Q: An arginine on one helix of the target, a DUF2493 domain-containing protein from Hyphomicrobiales, lies near both an acidic and a basic residue of the starting nanobody. Both chains are numbered sequentially, with no antibody scheme.

The target is: MTKALICGGRNVGRTDPRVAGSQAGLELRKASAERMFVSKKMDELHQAKNFTLIIAGNEGGAERLGAQWGAANKVVVQLFERKKSSRESVIQRNTRMLDEAAPELVIAFGGGESTQALLVEANRRGVAVLEFALPKD

The starting nanobody is: EVQLVESGGGLVQAGGSLRLSCVASGITISGDWLAWYRQPPGNERDWVATILDDELEYADSVKGRFTVSRDNAKNTLYLQMNSLEPEDTATYYCWDFDNFIWGQGTLVTVSS

Folding the sequences together gives this model.
């Protein structure tokens, strides 16, 4: 029984609609591989850990895929959007996820500085962290 | 109940053609990010082709021989397979990237 927070890159599994021609096909191939990779890892971890809650921000990329995976697999999903009224930063929203949802595991797919900051803070709190690099091909 | 159901597989001689169908029920696949995969006997499931809106991409091994298409009115994904080779022998699956669901598969056997 595991509550898992999903985070990572905002471009994971996404194409850039401004890319055209043969490069659009390559973008589609790459994004498709990323989506399949996320799905496969989430399935494997769910089989091993029996997720009871998926926690995610509601931005694009890894967060969206985690939430979609949860819905498709009948796991309850708790979404954390940044609060507009308080002009909440990504870092503040991520801290709020750790505070309010109390995940037992943080799973990251790619990502940049804000993702790394979340992983560091989760680790400081004694929350288990799994980090996955995205496939190159 | 949400399902993807493949059909159209069978035994065909090298150089022949088949058209596979993947019919969705319980969901609407219009606008979904869809793909075909195949699993050769004793091997892992390999990517074949992907469709998103009007964008298509194919694995190098099938490029020029296979064509993926979609009929939204029939809630159906298709794979037209031409110039079949024995190496195309596999169970073919459709996949919906948005709903995270596989079909049951349809077996294609290409004899030499």
């Amino acid at each position: 029984m595991t509550k898992a927070l999903i985070c990572g890159g905002r471009n994971v599994g996404r194409t850039d609609p401004r890319v055209a021609g043969s490069q659009a096909g390559l973008e589609l191939r790459k994004a498709s591989a990323e989506r399949m990779f996320v799905s496969k890892k989430m399935d494997e971890l769910h089989q091993a850990k029996n997720f009871t809650l998926i926690i995610a921000g509601n931005e694009g990329g890894a967060e969206r895929l985690g939430a979609q995976w949860g819905a498709a697999n009948k796991v309850v999903v708790q979404l954390f959007e940044r609060k507009k009224s308080s002009r909440e930063s990504v870092i503040q929203r991520n801290t709020r996820m750790l505070d309010e949802a109390a995940p037992e595991l943080v799973i990251a797919f790619g990502g940049g500085e804000s993702t790394q900051a979340l992983l560091v803070e989760a680790n400081r709190r004694g929350v288990a962290v799994l980090e996955f690099a995205l496939p190159k091909d | 109940e949400v399902q993807l159901v493949e059909s159209g597989g069978g035994l065909v001689q090298a150089g022949g053609s088949l058209r596979l169908s993947c019919v969705a029920s319980g969901i609407t696949i219009s606008g979904d990010w869809l793909a075909w995969y195949r699993q050769p006997p004793g091997n892992e499931r390999d990517w074949v082709a992907t469709i998103l809106d009007d964008e298509l991409e194919y694995a190098d091994s099938v490029k020029g021989r296979f064509t993926v298409s979609r009929d939204n009115a029939k809630n159906t994904l298709y794979l037209q397979m031409n110039s079949l080779e024995p190496e195309d022998t596999a169970t073919y699956y459709c996949w919906d990237f948005d709903n995270f669901i596989w079909g049951q598969g349809t077996l294609v056997t290409v004899s030499s």

How do they meet?

A: That arginine, the target's R29, forms a salt bridge with the binder's D60, close to the binder's K63. The binder's CDR2 lies against target G25 and L28, its framework covers M36, and its CDR3 reaches from S32 to a second helix bearing Q68, W69 and A72. Every structure and binding outcome here is predicted, and none is measured. Mutations are always in the binder, and each variant is compared with the template, the best design so far.

Q: Is L56H/F100D predicted to make this a better binder?

A: No, a far worse one, with no reliable placement on the target. L56 in CDR2 only grazes target G25 and L28, but F100 in CDR3 rests against S39, Q68, W69 and A72. Putting a small, charged aspartate on that partly nonpolar patch is the likelier cause, though the mutations come together.

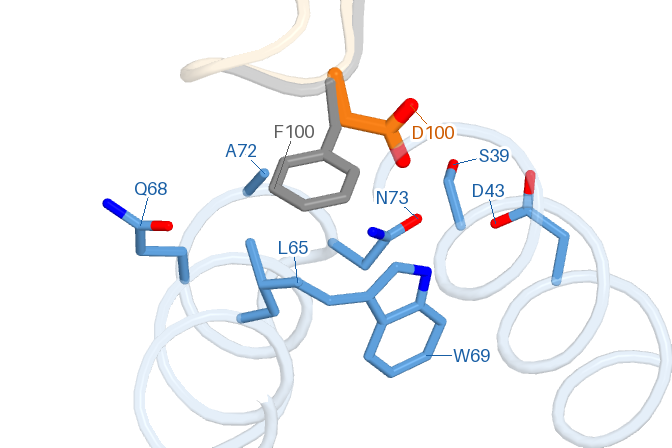
F100D laid onto the template's pose near target S39, Q68, W69 and A72, with the old side chain gray, the new one orange and target residues blue. These views use one predicted model apiece and draw its polar contacts as dashes; the text counts only contacts that most of the models share.

Q: Is the W95Y/D98E variant a stronger or weaker predicted binder than the template?

A: Far weaker, and its position is uncertain. In the template's CDR3, W95 covers target M36 and D98 pairs with target R35. Glutamate keeps the charge, while tyrosine offers methionine a smaller, more polar ring, so suspicion leans toward W95Y.

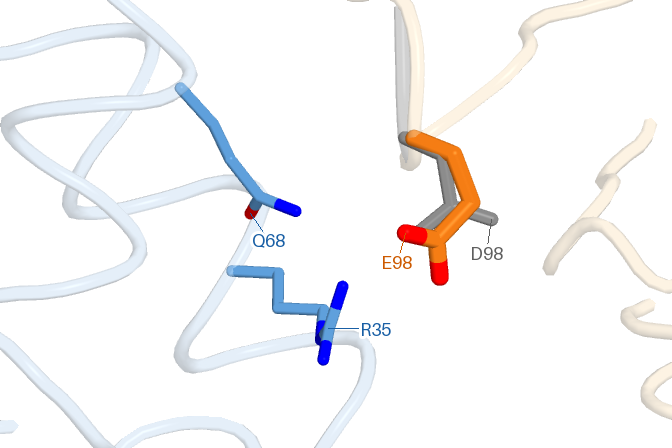
D98E laid onto the template's pose, beside target R35 and Q68.

Q: Weaker or stronger: the binder with T50S/E55S?

A: Much weaker in the prediction, which yields no trustworthy complex. Both positions are in CDR2, where T50 leans on target L28 and E55 skims A24 and L28. Serines offer less carbon to this nonpolar surface, which may explain the loss.

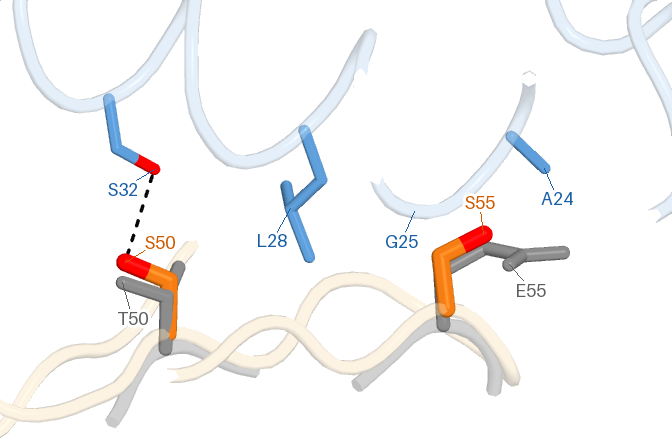
T50S/E55S with target A24, G25, L28 and S32.

Q: Does W33L/D98E hurt predicted binding?

A: No, it helps greatly, and this becomes the template. W33 in CDR1 touches target T15, L28, A31, S32 and R35 and hydrogen-bonds to S32, whereas L33 touches only R35. E98 keeps the salt bridge to R35. Elsewhere, the binder's W47 now meets S32, T50 hydrogen-bonds to it, and E55 settles against A24. Removing the bulky ring may let the neighbors seat better, but the longer acid could contribute too.

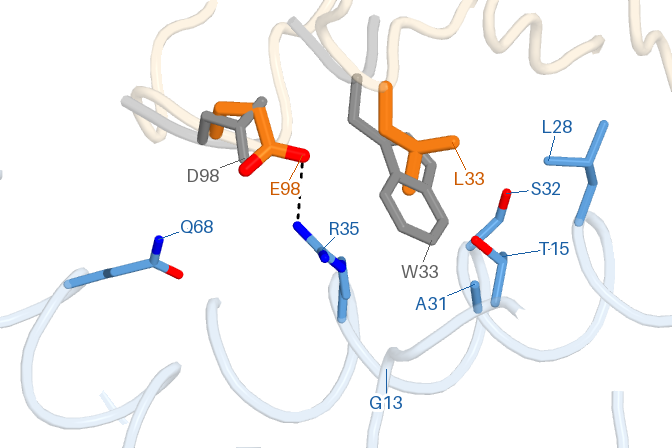
W33L/D98E among target T15, L28, S32, R35 and Q68.

Q: Does L33W/E57Y make the modelled binder better?

A: No, far worse, leaving no dependable binding mode. Tryptophan returns in place of the leucine against target R35. E57 in CDR2, which in this template lies along target G25, L28 and R29 and forms a salt bridge with R29, becomes a neutral ring. Either the bulk or the lost charge could be responsible.

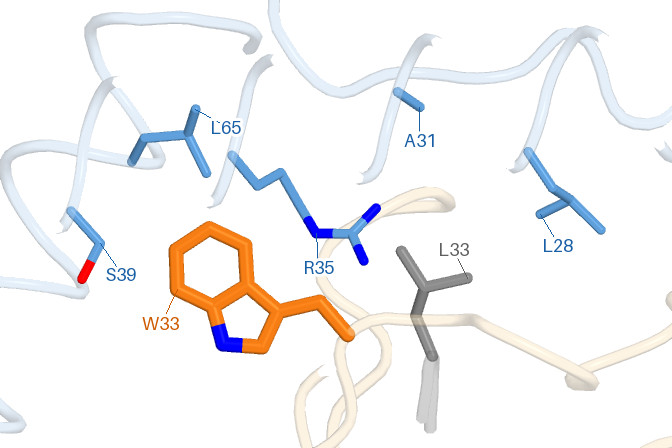
L33W near target L28, A31 and R35.

Q: Is L52M/Y58R expected to bind more strongly or more weakly than the template?

A: More weakly. In CDR2, L52 sits against target L28, while the more flexible M52 only brushes T15 and L28. Position 58 keeps its backbone hydrogen bond to target R29, but now carries a like charge. Looser packing or repulsion might account for the drop.

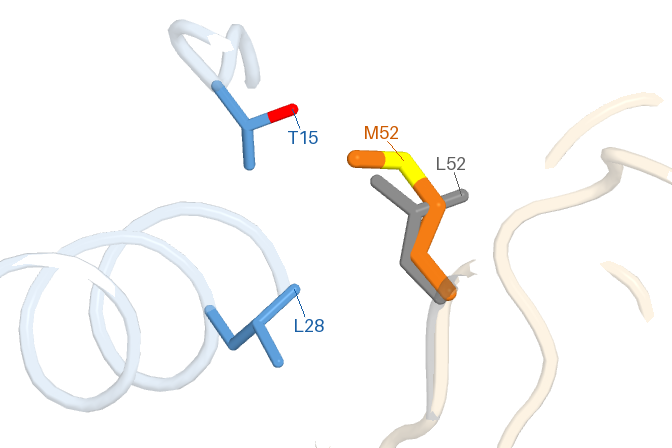
L52M beside target T15 and L28.

Q: Weaker or stronger with E55H/E57L?

A: Predicted to be far weaker, with no convincing fit. CDR2 gives up E55, which lies against target A24 and L28, and E57, the partner of R29. Leucine could still offer nonpolar contact, but it cannot pair with an arginine. The share due to histidine is unknown.

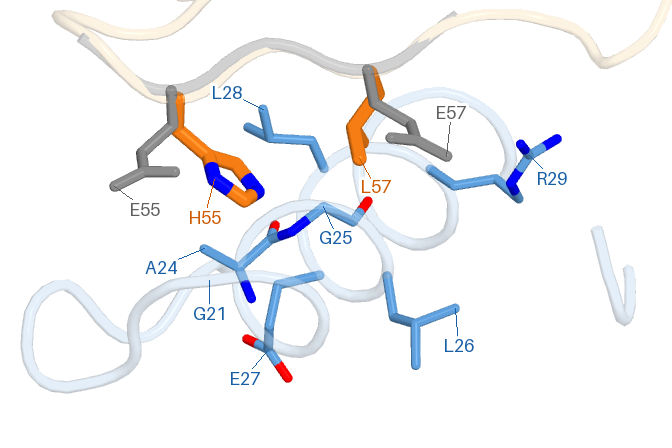
E55H/E57L laid onto the template's pose, along target A24, G25, L28 and R29.

Q: Does L33I/Y58E hurt binding in the model?

A: Yes, badly, and the binder has no clear position. Isoleucine branches nearer the backbone than leucine and may fit poorly beside target R35. Y58 bonds to target R29 through its backbone, which glutamate could also do, so the contacts do not show which mutation is at fault.

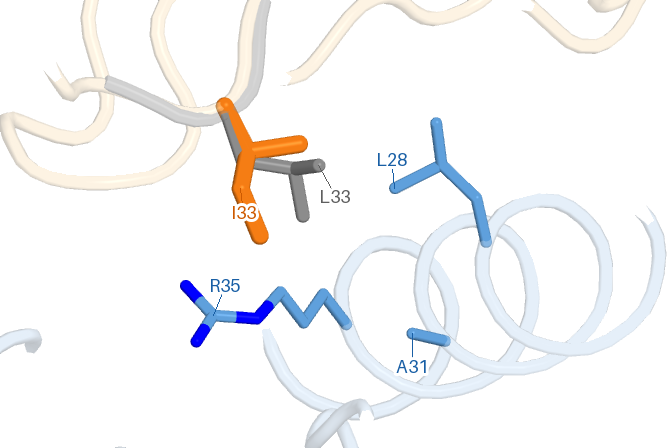
L33I with target L28, A31 and R35.

Q: Does E57Q alone make a better binder, by prediction?

A: No, a far worse one, without a credible complex. Glutamine has nearly the shape of glutamate and could lie along target G25 and L28 just as well, but it has no charge to offer R29. This points to the salt bridge as what matters at 57, and it fits the tyrosine and leucine variants too.

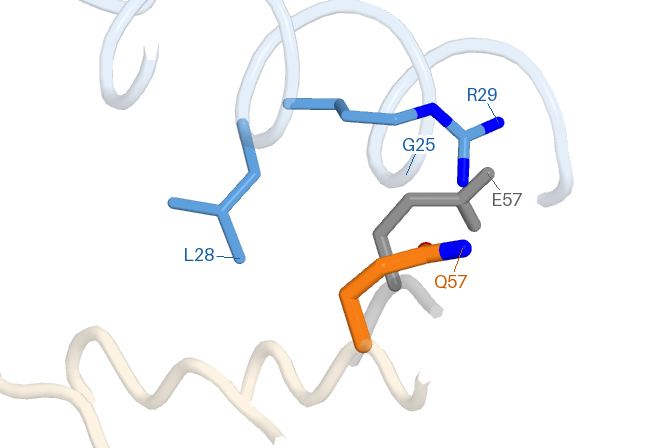
E57Q beside target G25, L28 and R29.

Q: Is the Y58L variant stronger or weaker than the template?

A: Stronger in predicted binding, and it is carried forward as the template. Tyrosine and leucine make the same backbone hydrogen bond to target R29, and neither side chain contacts the target. The contacts do not explain the gain.

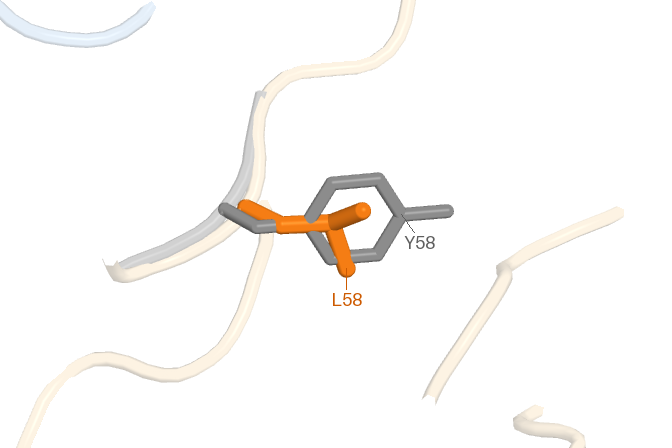
Y58L, with no target residue close enough to be drawn.

Q: Weaker or stronger: the binder with L52T/L56F?

A: Stronger, as computed, so both mutations join the template. T52 keeps the contact with target L28 using a shorter side chain. F56 grazes G25 and L28, where L56 grazes only L28, and the binder's E55 gains contact with target A20. CDR2 may be settling a little differently, though neither mutation can take sole credit.

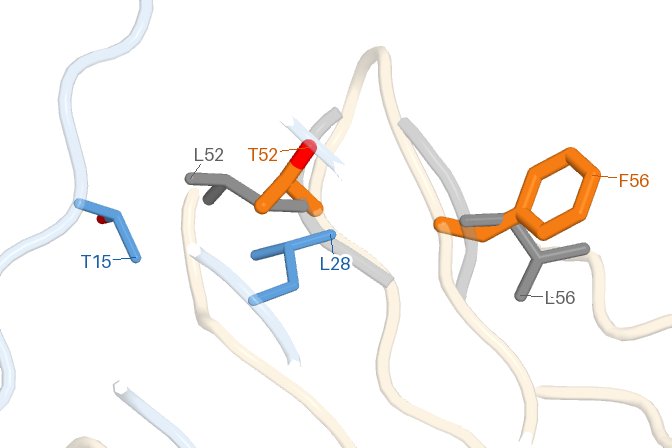
L52T/L56F near target T15 and L28.

Q: Is E57S/F100Y expected to hurt binding?

A: Yes, severely. S57 still touches target G25 and L28 and adds a hydrogen bond to the G25 backbone, but it loses R29 and the salt bridge. The binder's E55 also leaves A20. Y100 meets the same target residues as F100, so the missing charge at 57 is the likelier cause, in keeping with E57Q.

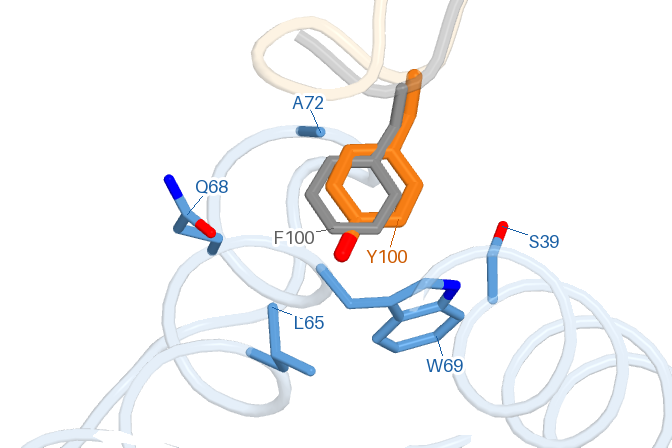
F100Y against target S39, Q68, W69 and A72.

Q: Does F97M/E98I improve the binder in the prediction?

A: No, it is far worse. In CDR3, M97 keeps the contacts of F97 with target S32 and R35 and adds a backbone hydrogen bond to R35. I98, however, only skims R35 and Q68, and the salt bridge is gone. The binder's Y37 and W47 gain hydrogen bonds to S32 and W95 reaches R35, while F100 slips off A72. The new contacts apparently cannot make up for what is lost with the acid and the ring.

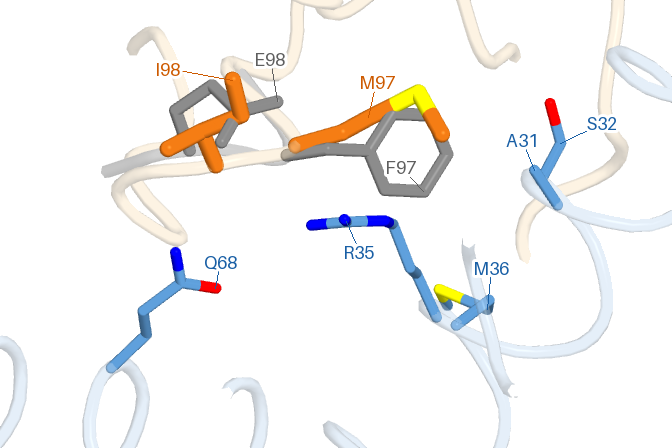
F97M/E98I among target S32, R35, M36 and Q68.

Q: Is the L33Y variant modelled as stronger or weaker than the template?

A: Weaker. Tyrosine keeps the contact with target R35, reaches L28 and hydrogen-bonds to T15, yet the binder's E55 loses A20. As with tryptophan here, a ring touches more of the target in a design that fares worse, perhaps because it shifts the neighboring CDR2.

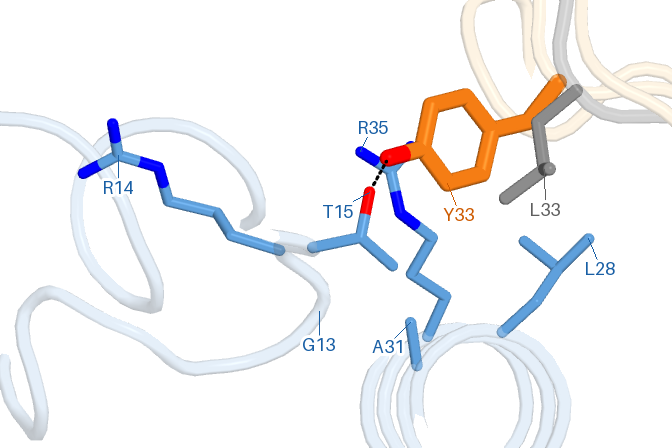
L33Y with target T15, L28 and R35.

Q: Weaker or stronger with E98P/F100G?

A: Far weaker by prediction, with no settled placement. Proline removes the charge that pairs with target R35, and glycine removes the ring against S39, Q68, W69 and A72. Both could also alter the shape of CDR3, so several causes are plausible.

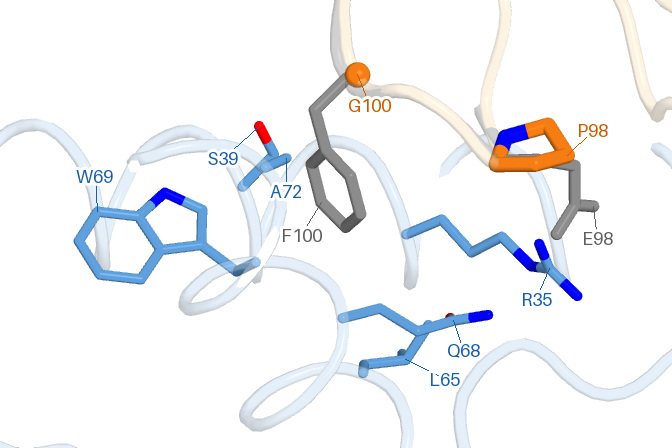
E98P/F100G laid onto the template's pose, near target R35, S39, Q68, W69 and A72.

Q: Does F97R/E98L hurt computed binding?

A: Yes, greatly, and no reliable complex emerges. In the template, F97 lies against target S32 and R35 while E98 pairs with R35. The variant takes the acid away and brings a positive charge next to that arginine, probably trading attraction for repulsion.

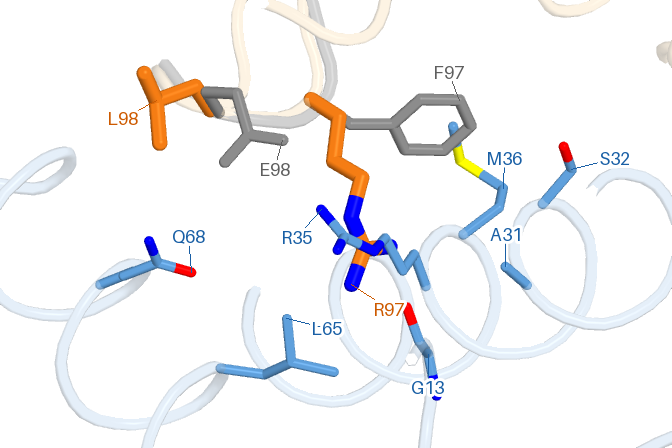
F97R/E98L laid onto the template's pose, around target S32, R35 and M36.

Q: Does F97Q make this a better predicted binder?

A: No, a far worse one, whose position is again uncertain. E98 is still present, so the loss traces to position 97. A flat, nonpolar ring probably suits target S32 and the long side chain of R35 better than a flexible, polar amide does.

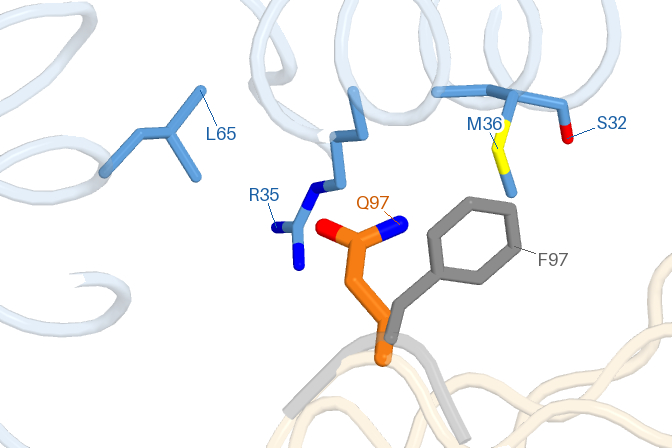
F97Q laid onto the template's pose, beside target S32, R35 and M36.

Q: Which design comes out best overall?

A: The one with W33L/L52T/L56F/Y58L/D98E. It is predicted to bind far better than the start, and its interface is modelled with confidence.

Its sequence is: EVQLVESGGGLVQAGGSLRLSCVASGITISGDLLAWYRQPPGNERDWVATITDDEFELADSVKGRFTVSRDNAKNTLYLQMNSLEPEDTATYYCWDFENFIWGQGTLVTVSS

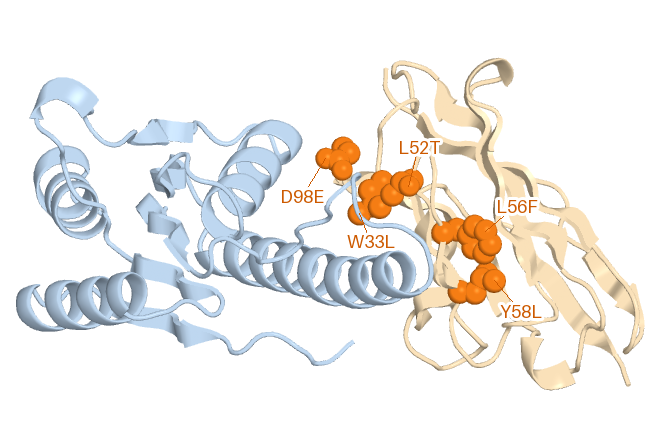
The whole final complex, with the target pale blue, the binder pale orange and the side chains that differ from the start as orange spheres.

Q: What does this target want from a binder?

A: The predictions favor acids facing its arginines, with nonpolar packing around them. The clearest case is binder E57 against target R29, which D60 also pairs with. Even glutamine fails to stand in at 57. Target R35 is best served by the ring of F97, a leucine at 33 and an acid at 98, though that acid is never removed on its own.

The best design also keeps F100 against the target's W69 patch, and Y37, W95 and W102 over target M36. In CDR2, T50 and T52 meet target L28, T50 hydrogen-bonds to S32, and E55 lies against A20 and A24. Support for these comes from paired mutations or contacts alone, as it does for F56. Leucine is favored over tyrosine at 58, for reasons the contacts leave open.

The predictions argue against neutralizing 57, putting a polar side chain at 97 or a large ring at 33, and, less certainly, losing the acid at 98 or the ring at 100. They also caution against judging a mutation by the contacts it adds, since several variants gain hydrogen bonds and are still predicted to bind more weakly.